Biochemist: This site mixes exposed hydrophobic side chains with charged ones and backbone groups, so a binder must cover greasy surface without leaving polar atoms unpartnered. The target is an alpha galactosidase C-terminal beta sandwich domain-containing protein from unclassified Planctomycetota, possibly just one domain of it.

The target sequence is: MPGFYPIGLSNARHYEYAGPGHWNDPDYILIGYVGNARDQKKPGEPTKLTPNEQYSYMSMWCLMAAPLFFSGDMRFLDDFTLNVLCNAEVIDVDQDPLGKQAKPLVQDDQNLIMAKPLADGSIAVGLFNLAEMPREISVDWSLLGLQGKHRIRDLWRQKDLGTFESRFSTTLPRHGVTMIRLYPVR

Our starting 63-residue minibinder is: MKRFGAFNARTTVEEASETHVRVTIDMFDRRTGRLKQRLIFLNPKEGYSEARADRVIERVAAR

Here is the predicted structure of the unmutated complex.
């Protein structure tokens, strides 16, 4: 299990209660180009997170509440980093007016499944593979408290996945994430 | 505050140290006035300029 998962979950829980000073702790903003705050003369450096881990980090941040992030230095802001930080469908989950934090419904050494009810009656779900190998991750409607058909949107890919009745499954690579939004079909 | 397509953007610059600035970019939806996105950078002073911030905003607004 990558070390950023415990740090991300801890930071998200404390974010609403933290004072202004937590903005200056670069250790919990690990996307893109990160700075060395202890040595003012040294340049920052690229994050050590893999691409999958950066998507997972951002997904957890948005599911847990309105995260703040530093990208380090504007001179080194590449298109991949913009894709992670600036996906409007993912940010809408973070900024949802219902203001709920996601609950971890499954949390063990291999799996994390988080769900966040949203103001329009939809639910956002993050499915995370914490293992070192590709794995199938699934979620049943019973775990989510849902009944009936739901339309599913893949938020990172900005793509409709169709209508599902009782269960969603996906295969995730090492440290991968799928972030979906489920809308009731009437 | 400057217009960038469908957004108005506000850039706020605060000294963070003798060598660094904290740059906050707020992106507001022009039709609703709602804050859609906030980006916060910790930049070396020599790595910041208004022109660089505007280019970042343009790239964000295009997404």
């Amino acid at each position: 299990m990558p070390g950023f998962y415990p740090i991300g979950l801890s930071n998200a829980r404390h974010y609403e209660y933290a004072g202004p000073g937590h903005w200056n702790d670069p250790d919990y903003i690990l996307i893109g180009y990160v700075g060395n705050a202890r040595d003012q003369k040294k340049p920052g450096e690229p994050t050590k997170l893999t691409p999958n881990e950066q998507y997972s980090y951002m997904s957890m941040w948005c599911l847990m509440a309105a995260p703040l992030f530093f990208s380090g230095d504007m001179r080194f802001l590449d298109d991949f980093t913009l894709n992670v930080l600036c996906n409007a469908e993912v940010i809408d989950v973070d900024q949802d007016p219902l203001g709920k934090q996601a609950k971890p419904l499954v949390q063990d050494d291999q799996n994390l499944i988080m769900a966040k009810p949203l103001a329009d009656g939809s639910i956002a779900v993050g499915l995370f593979n914490l293992a070192e190998m590709p794995r199938e991750i699934s979620v049943d409607w019973s775990l989510l408290g849902l009944q009936g058909k739901h339309r599913i949107r893949d938020l990172w890919r900005q793509k409709d996945l169709g209508t599902f009745e009782s269960r969603f499954s996906t295969t995730l690579p090492r440290h991968g994430v799928t972030m979906i939004r489920l809308y009731p079909v009437r | 505050m400057k217009r960038f397509g469908a957004f108005n953007a506000r850039t706020t610059v605060e000294e963070a140290s003798e060598t660094h600035v904290r740059v906050t970019i707020d992106m507001f939806d022009r039709r609703t006035g709602r804050l859609k996105q906030r980006l916060i950078f910790l930049n070396p002073k020599e790595g910041y300029s208004e022109a660089r911030a505007d280019r970042v905003i343009e790239r964000v607004a295009a997404r």

Structural biologist: The structures and effects we are discussing are all model predictions, untested by experiment.

Biochemist: How do you assess the effect on affinity of L35→Q + R63→H in the binder?

Structural biologist: Predicted affinity drops sharply. Loop residue L35 only grazes target Q95, but R63 forms a salt bridge with target D79, rests against L82 and hydrogen-bonds to N83. The variant cannot be placed reliably. A shorter, mostly neutral histidine could forfeit those links, though either change may be responsible.

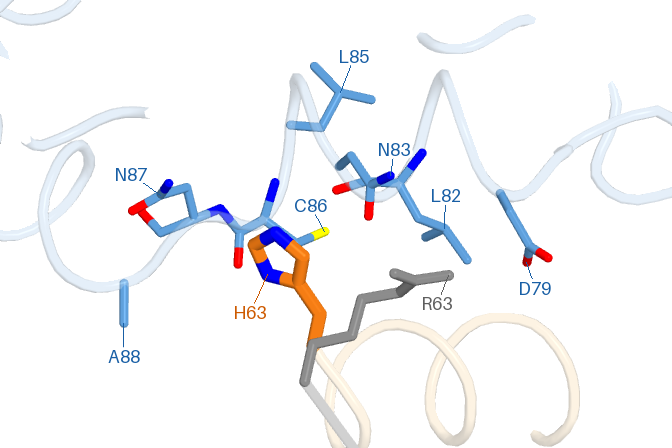
R63→H overlaid on the earlier pose, with the old side chain gray, the new one orange, and target residues including D79, L82 and N83 blue. Each close-up shows one of several predicted models, with close polar atoms joined by dashes; the text goes by what most predictions agree on, which may be fewer bonds.

Biochemist: Is L39→H + P44→T an upgrade?

Structural biologist: No, it's a large predicted downgrade, with no dependable binding pose. In the starting design, these strand residues lie against target C86 and D73, respectively. Polar histidine may suit leucine's hydrophobic spot poorly, but losing the proline could matter too.

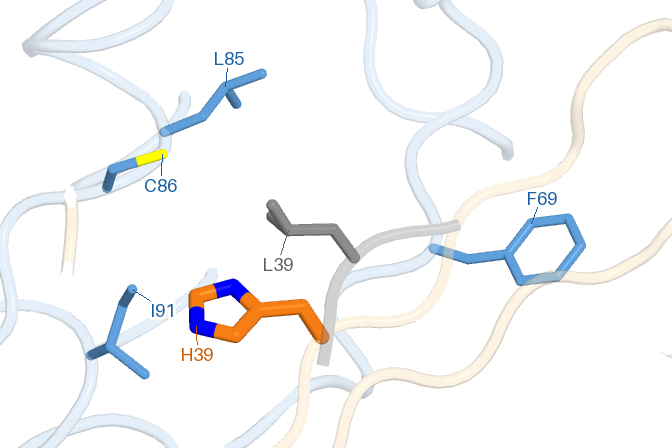
L39→H with target F69, L85, C86 and I91.

Biochemist: Should I40→Y increase affinity?

Structural biologist: No, no change is expected. I40 skims the target from L68 to S71, while tyrosine settles against F69, apparently to little benefit.

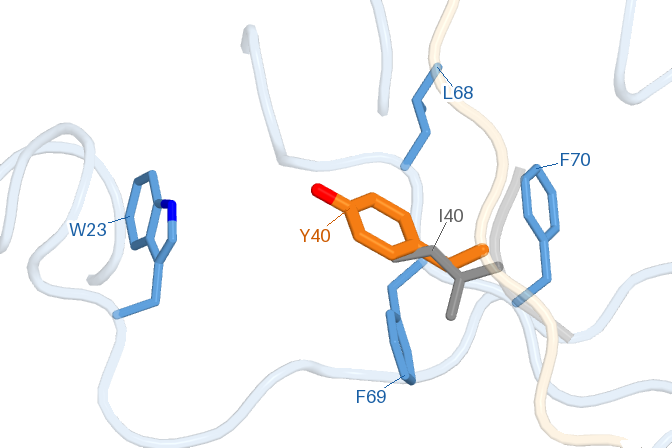
I40→Y with target W23, L68, F69 and F70.

Biochemist: How does R22→H + A53→G change affinity?

Structural biologist: It probably lowers it greatly, and the model finds no convincing pose. R22 has no steady target contact, while helix residue A53 touches target M74. Glycine removes that methyl group and may loosen the helix, though the two changes aren't separated.

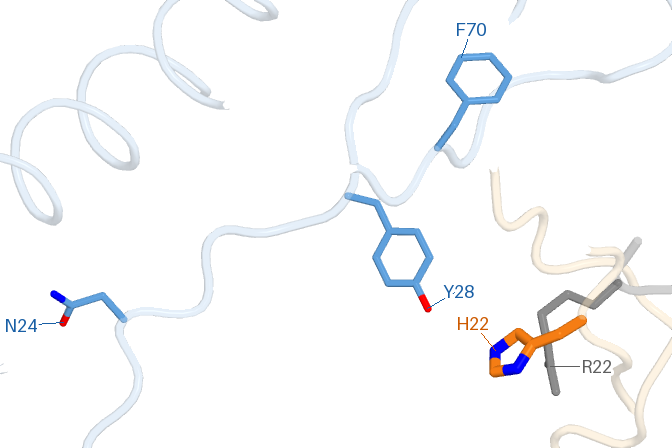
R22→H with target N24, Y28 and F70.

Biochemist: Briefly, what should Q37→N + L42→F do to binding?

Structural biologist: It's expected to have essentially no effect. Q37 hydrogen-bonds to target L85's backbone and contacts C86 and I91; the shorter asparagine hardly reaches them. F42 keeps the backbone bond to target G72, adds one to N36, and meets Y28, A37 and S71. Gain and loss may cancel.

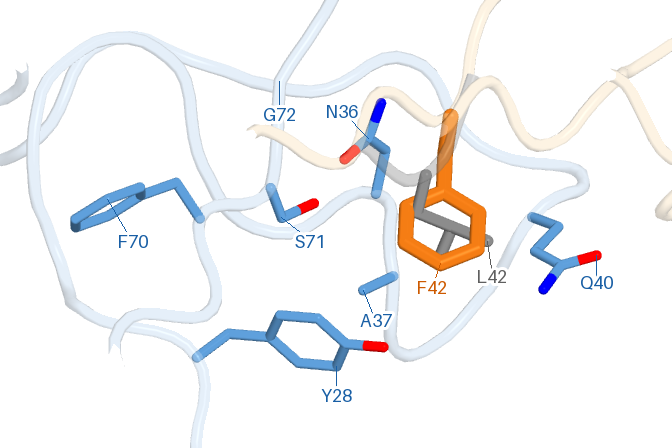
L42→F with target Y28, N36, A37, S71 and G72.

Biochemist: What is your assessment of L35→Y + I40→T?

Structural biologist: There's no discernible effect on predicted affinity. Residue 35 still only brushes target Q95. T40 contacts target F69 and pairs backbones with F70, without evident reward.

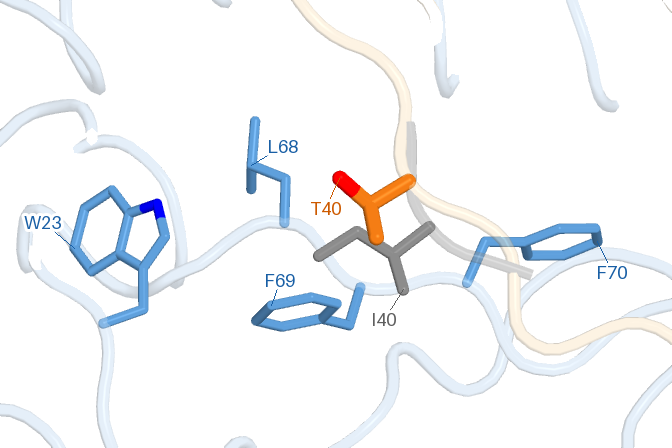
I40→T with target W23, L68, F69 and F70.

Biochemist: Does R52→I improve on the current lead?

Structural biologist: No, it's a sideways move in the predictions. Helix residue R52 lies against target R75, positive beside positive. Isoleucine removes that repulsion and touches target M74 and R75, but binder Q37, N43 and A53 each lose a contact, perhaps offsetting the relief.

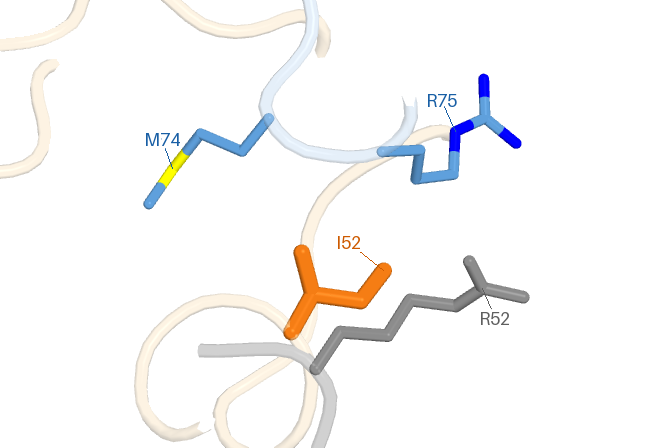
R52→I with target M74 and R75.

Biochemist: Is R52→A expected to raise affinity?

Structural biologist: No, it's expected to stay level. Alanine also removes the charge, but scarcely reaches target M74. The same contacts disappear elsewhere, while binder L39 gains target F70. Removing the charge alone seems insufficient.

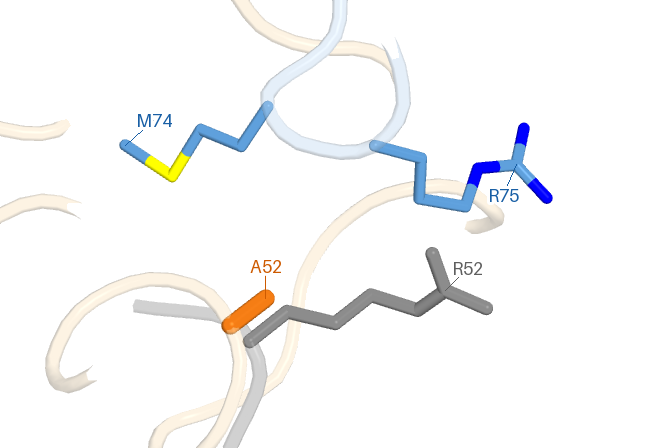
R52→A with target M74 and R75.

Biochemist: What does L39→R do to affinity?

Structural biologist: It's predicted to lower it severely, leaving no reliable pose. Leucine sits against target C86, and this lone change suggests that the hydrophobic surroundings cannot accommodate a long, charged side chain. That fits the earlier histidine variant too.

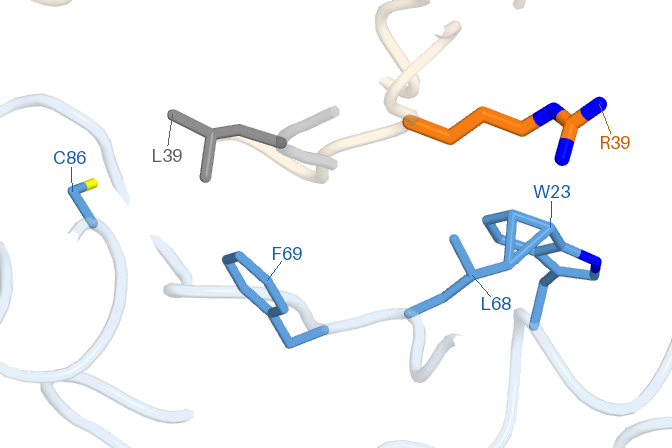
L39→R overlaid on the earlier pose, with target W23, L68, F69 and C86.

Biochemist: What's the short answer on N43→D + Y48→L?

Structural biologist: It's expected to diminish binding greatly. Both original residues touch target M74, and N43 also bonds to its backbone and contacts target D73. Aspartate might repel D73, and leucine might cover M74 less well, but there is no trustworthy pose to check. The starting design remains the current lead.

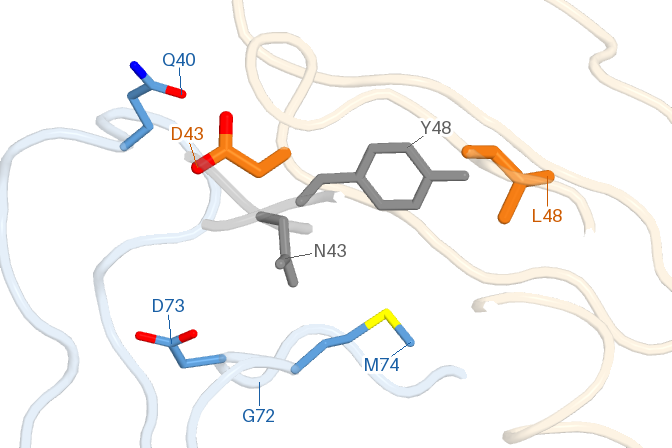
N43→D + Y48→L with target Q40, G72, D73 and M74.

Biochemist: How would you evaluate N43→T + R52→Q?

Structural biologist: Predicted affinity increases greatly, and this becomes the current lead. T43 keeps the contact and hydrogen bond with target M74 but leaves D73. Q52 lies against target M74 and R75 without arginine's repulsion.

The pose also shifts. Binder Q37 now hydrogen-bonds to target D92, R38 makes a backbone hydrogen bond with target Q95, and L39 reaches target F70. Some contacts go, including binder F41 with target L77. Threonine favors strands and may help reseat this one, but neither change can take sole credit.

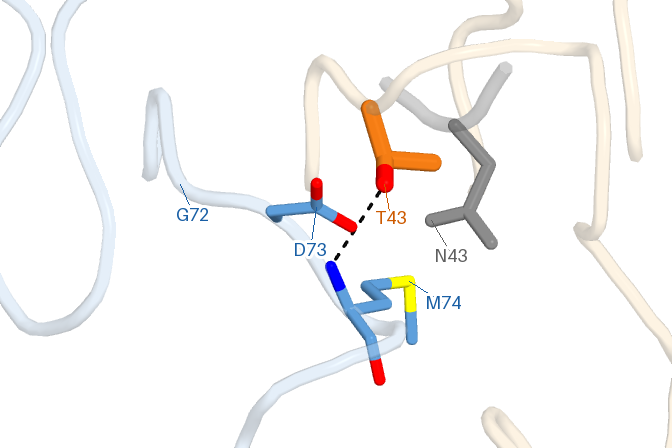
N43→T with target G72, D73 and M74.

Biochemist: Is adding T19→H + I40→Q an upgrade on that?

Structural biologist: No, it's modelled as a sideways move. Residue 19 touches target Q40 either way. In the shifted pose, I40 rests on target F69 and pairs backbones with L68 and F70, and glutamine preserves all of that. Some contacts elsewhere vanish at no evident cost.

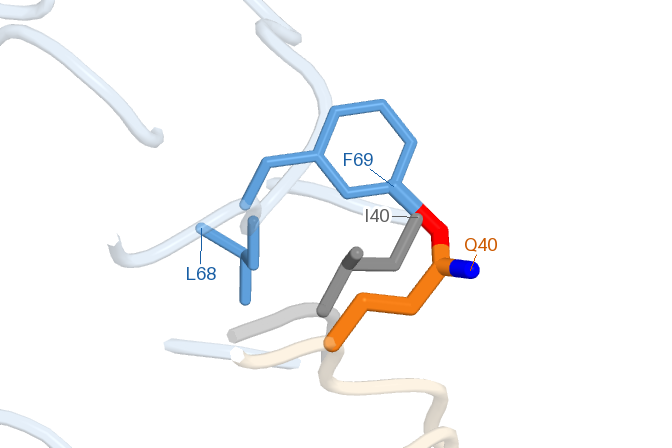
I40→Q with target L68 and F69.

Biochemist: Would you expect R59→K + R63→F to increase affinity?

Structural biologist: No, I'd expect no change. K59 retains target L82, N83 and C86 but loses the salt bridge to D79. F63 trades a backbone hydrogen bond with target Q158 for packing against C86, N87, A88 and Q158, which may compensate.

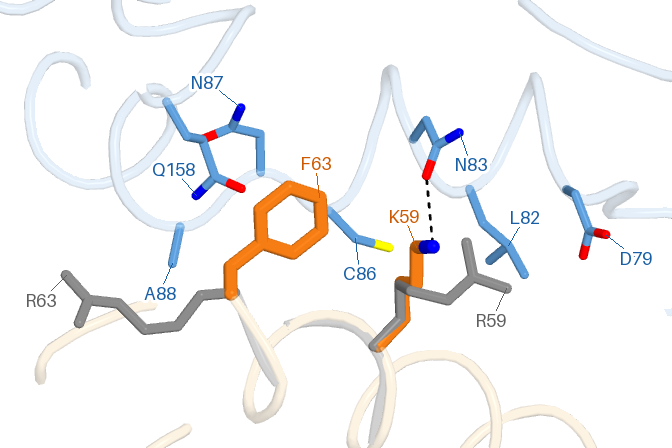
R59→K + R63→F with target D79, L82, N83, C86, A88 and Q158.

Biochemist: How does Q37→Y affect affinity?

Structural biologist: It probably raises it, according to the model, and the change joins the current lead. Like glutamine, tyrosine touches target I91 and hydrogen-bonds to D92, but it also packs against D92. Its rigid ring plausibly covers more of that helix while still offering a polar tip.

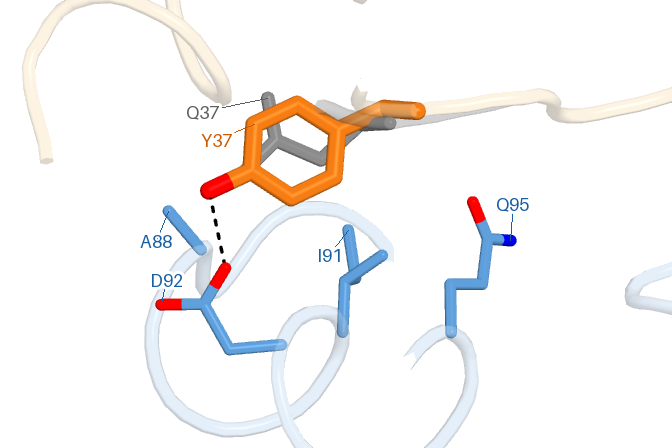
Q37→Y with target A88, I91, D92 and Q95.

Biochemist: In brief, what is expected of I40→E?

Structural biologist: No effect on binding is expected. Glutamate keeps the contact with target F69 and the backbone bonds to L68 and F70. This position seems to work mainly through its backbone, which would explain its tolerance.

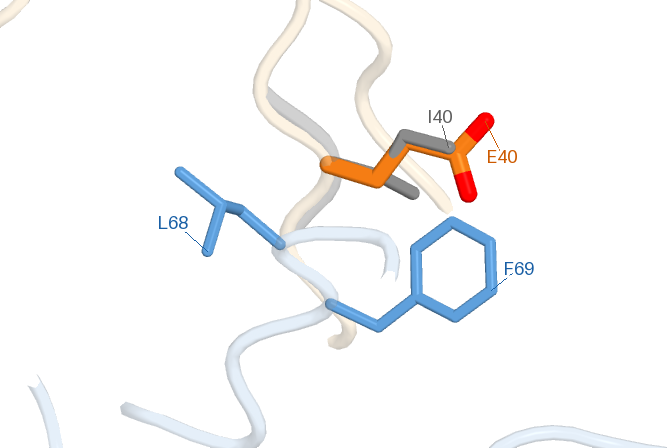
I40→E with target L68 and F69.

Biochemist: How do you rate H20→N + V60→Y?

Structural biologist: Computed affinity decreases sharply. Residue 20 moves from target Q40 to A37, bonding to its backbone. V60 sits against target C86 and I91; tyrosine keeps both, adding A88 and a bond to L85's backbone. However, binder L39 loses target I91, so the ring may disturb neighboring packing. The change at 20 could also contribute.

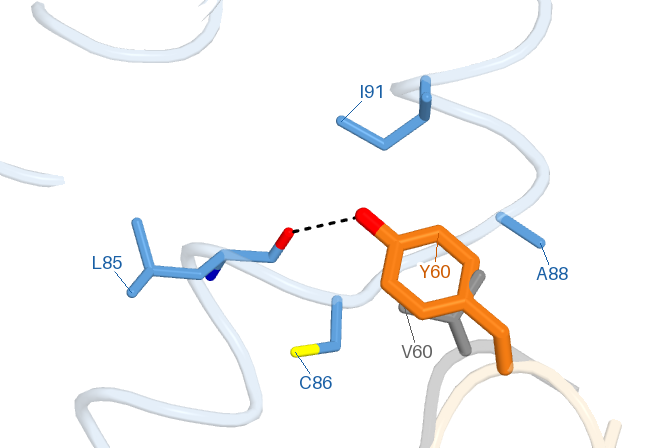
V60→Y with target L85, C86, A88 and I91.

Biochemist: Is K36→F + V60→A an upgrade over the current lead?

Structural biologist: No, it's a predicted downgrade. F36 exchanges the salt bridge to target D92 for contact with A88 and I91, while A60 keeps target C86 but loses I91. Binder Y37 turns from target D92 toward L68 and L85, and R38 loses its bond to target Q95. The new packing apparently cannot replace what is lost, though the blame can't be divided.

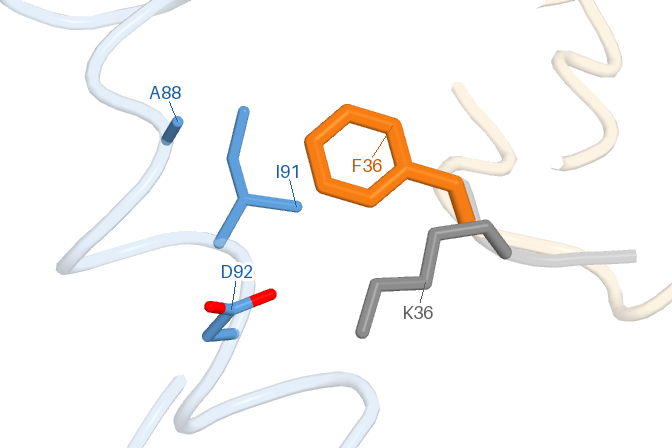
K36→F with target A88, I91 and D92.

Biochemist: Is V23→L + V60→W expected to increase affinity?

Structural biologist: No, a large decrease is expected. Residue 23 still touches target M74. W60 keeps target C86 and I91 and bonds to L85's backbone. Despite gains elsewhere, binder L39, F41 and V56 lose target I91, M74 and C86, respectively. Crowding at 60 would fit the tyrosine variant too, but neither ring appears as a lone change.

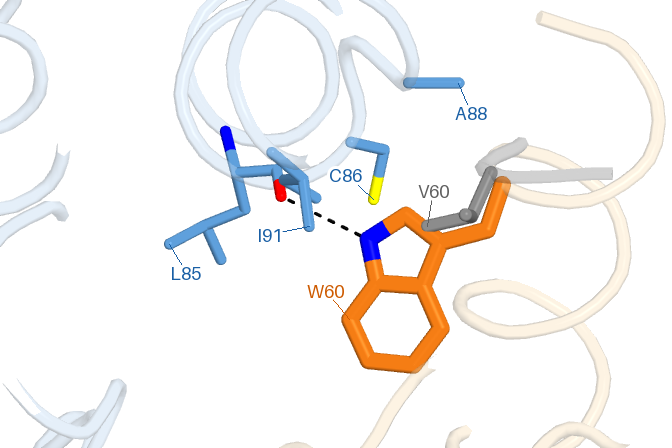
V60→W with target L85, C86, A88 and I91.

Biochemist: Which design comes out best overall?

Structural biologist: The one carrying Q37→Y + N43→T + R52→Q, which has a confidently modelled interface and is predicted to bind far better than the start.

Its sequence is: MKRFGAFNARTTVEEASETHVRVTIDMFDRRTGRLKYRLIFLTPKEGYSEAQADRVIERVAAR

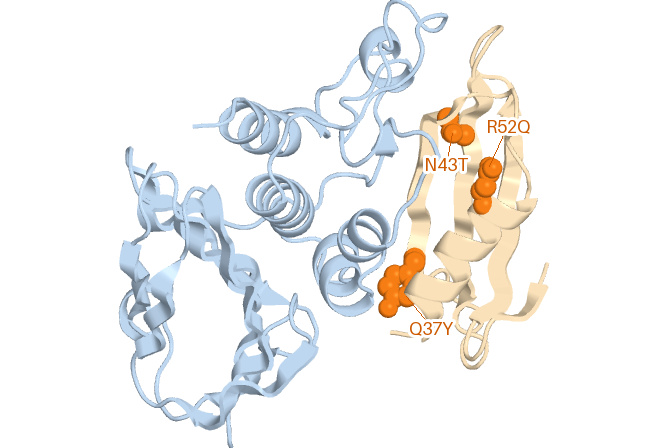
The final complex, with the target pale blue, the binder pale orange and side chains that differ from the start as orange spheres.

Biochemist: So what does this target want from a binder?

Structural biologist: The predictions favor a strand whose residues 40 and 42 pair backbones with target L68 and F70, with considerable freedom in the side chain at 40. Hydrophobic residues flank it: binder L39 and F41 meet target F70, binder V23, F41 and Y48 surround target M74, and compact V56 and V60 cover target C86.

Around that core, they favor binder K36 and Y37 against target D92, and neutral, polar T43 and Q52 together beside target M74. Binder R59 pairs with target D79, though that bridge seems replaceable.

They argue most directly against arginine at 39. Paired changes also caution against histidine there, an acid at 43, glycine at 53, bulky rings at 60 and losing the charge at 36. Extra contacts seem worth little when they disturb the existing packing.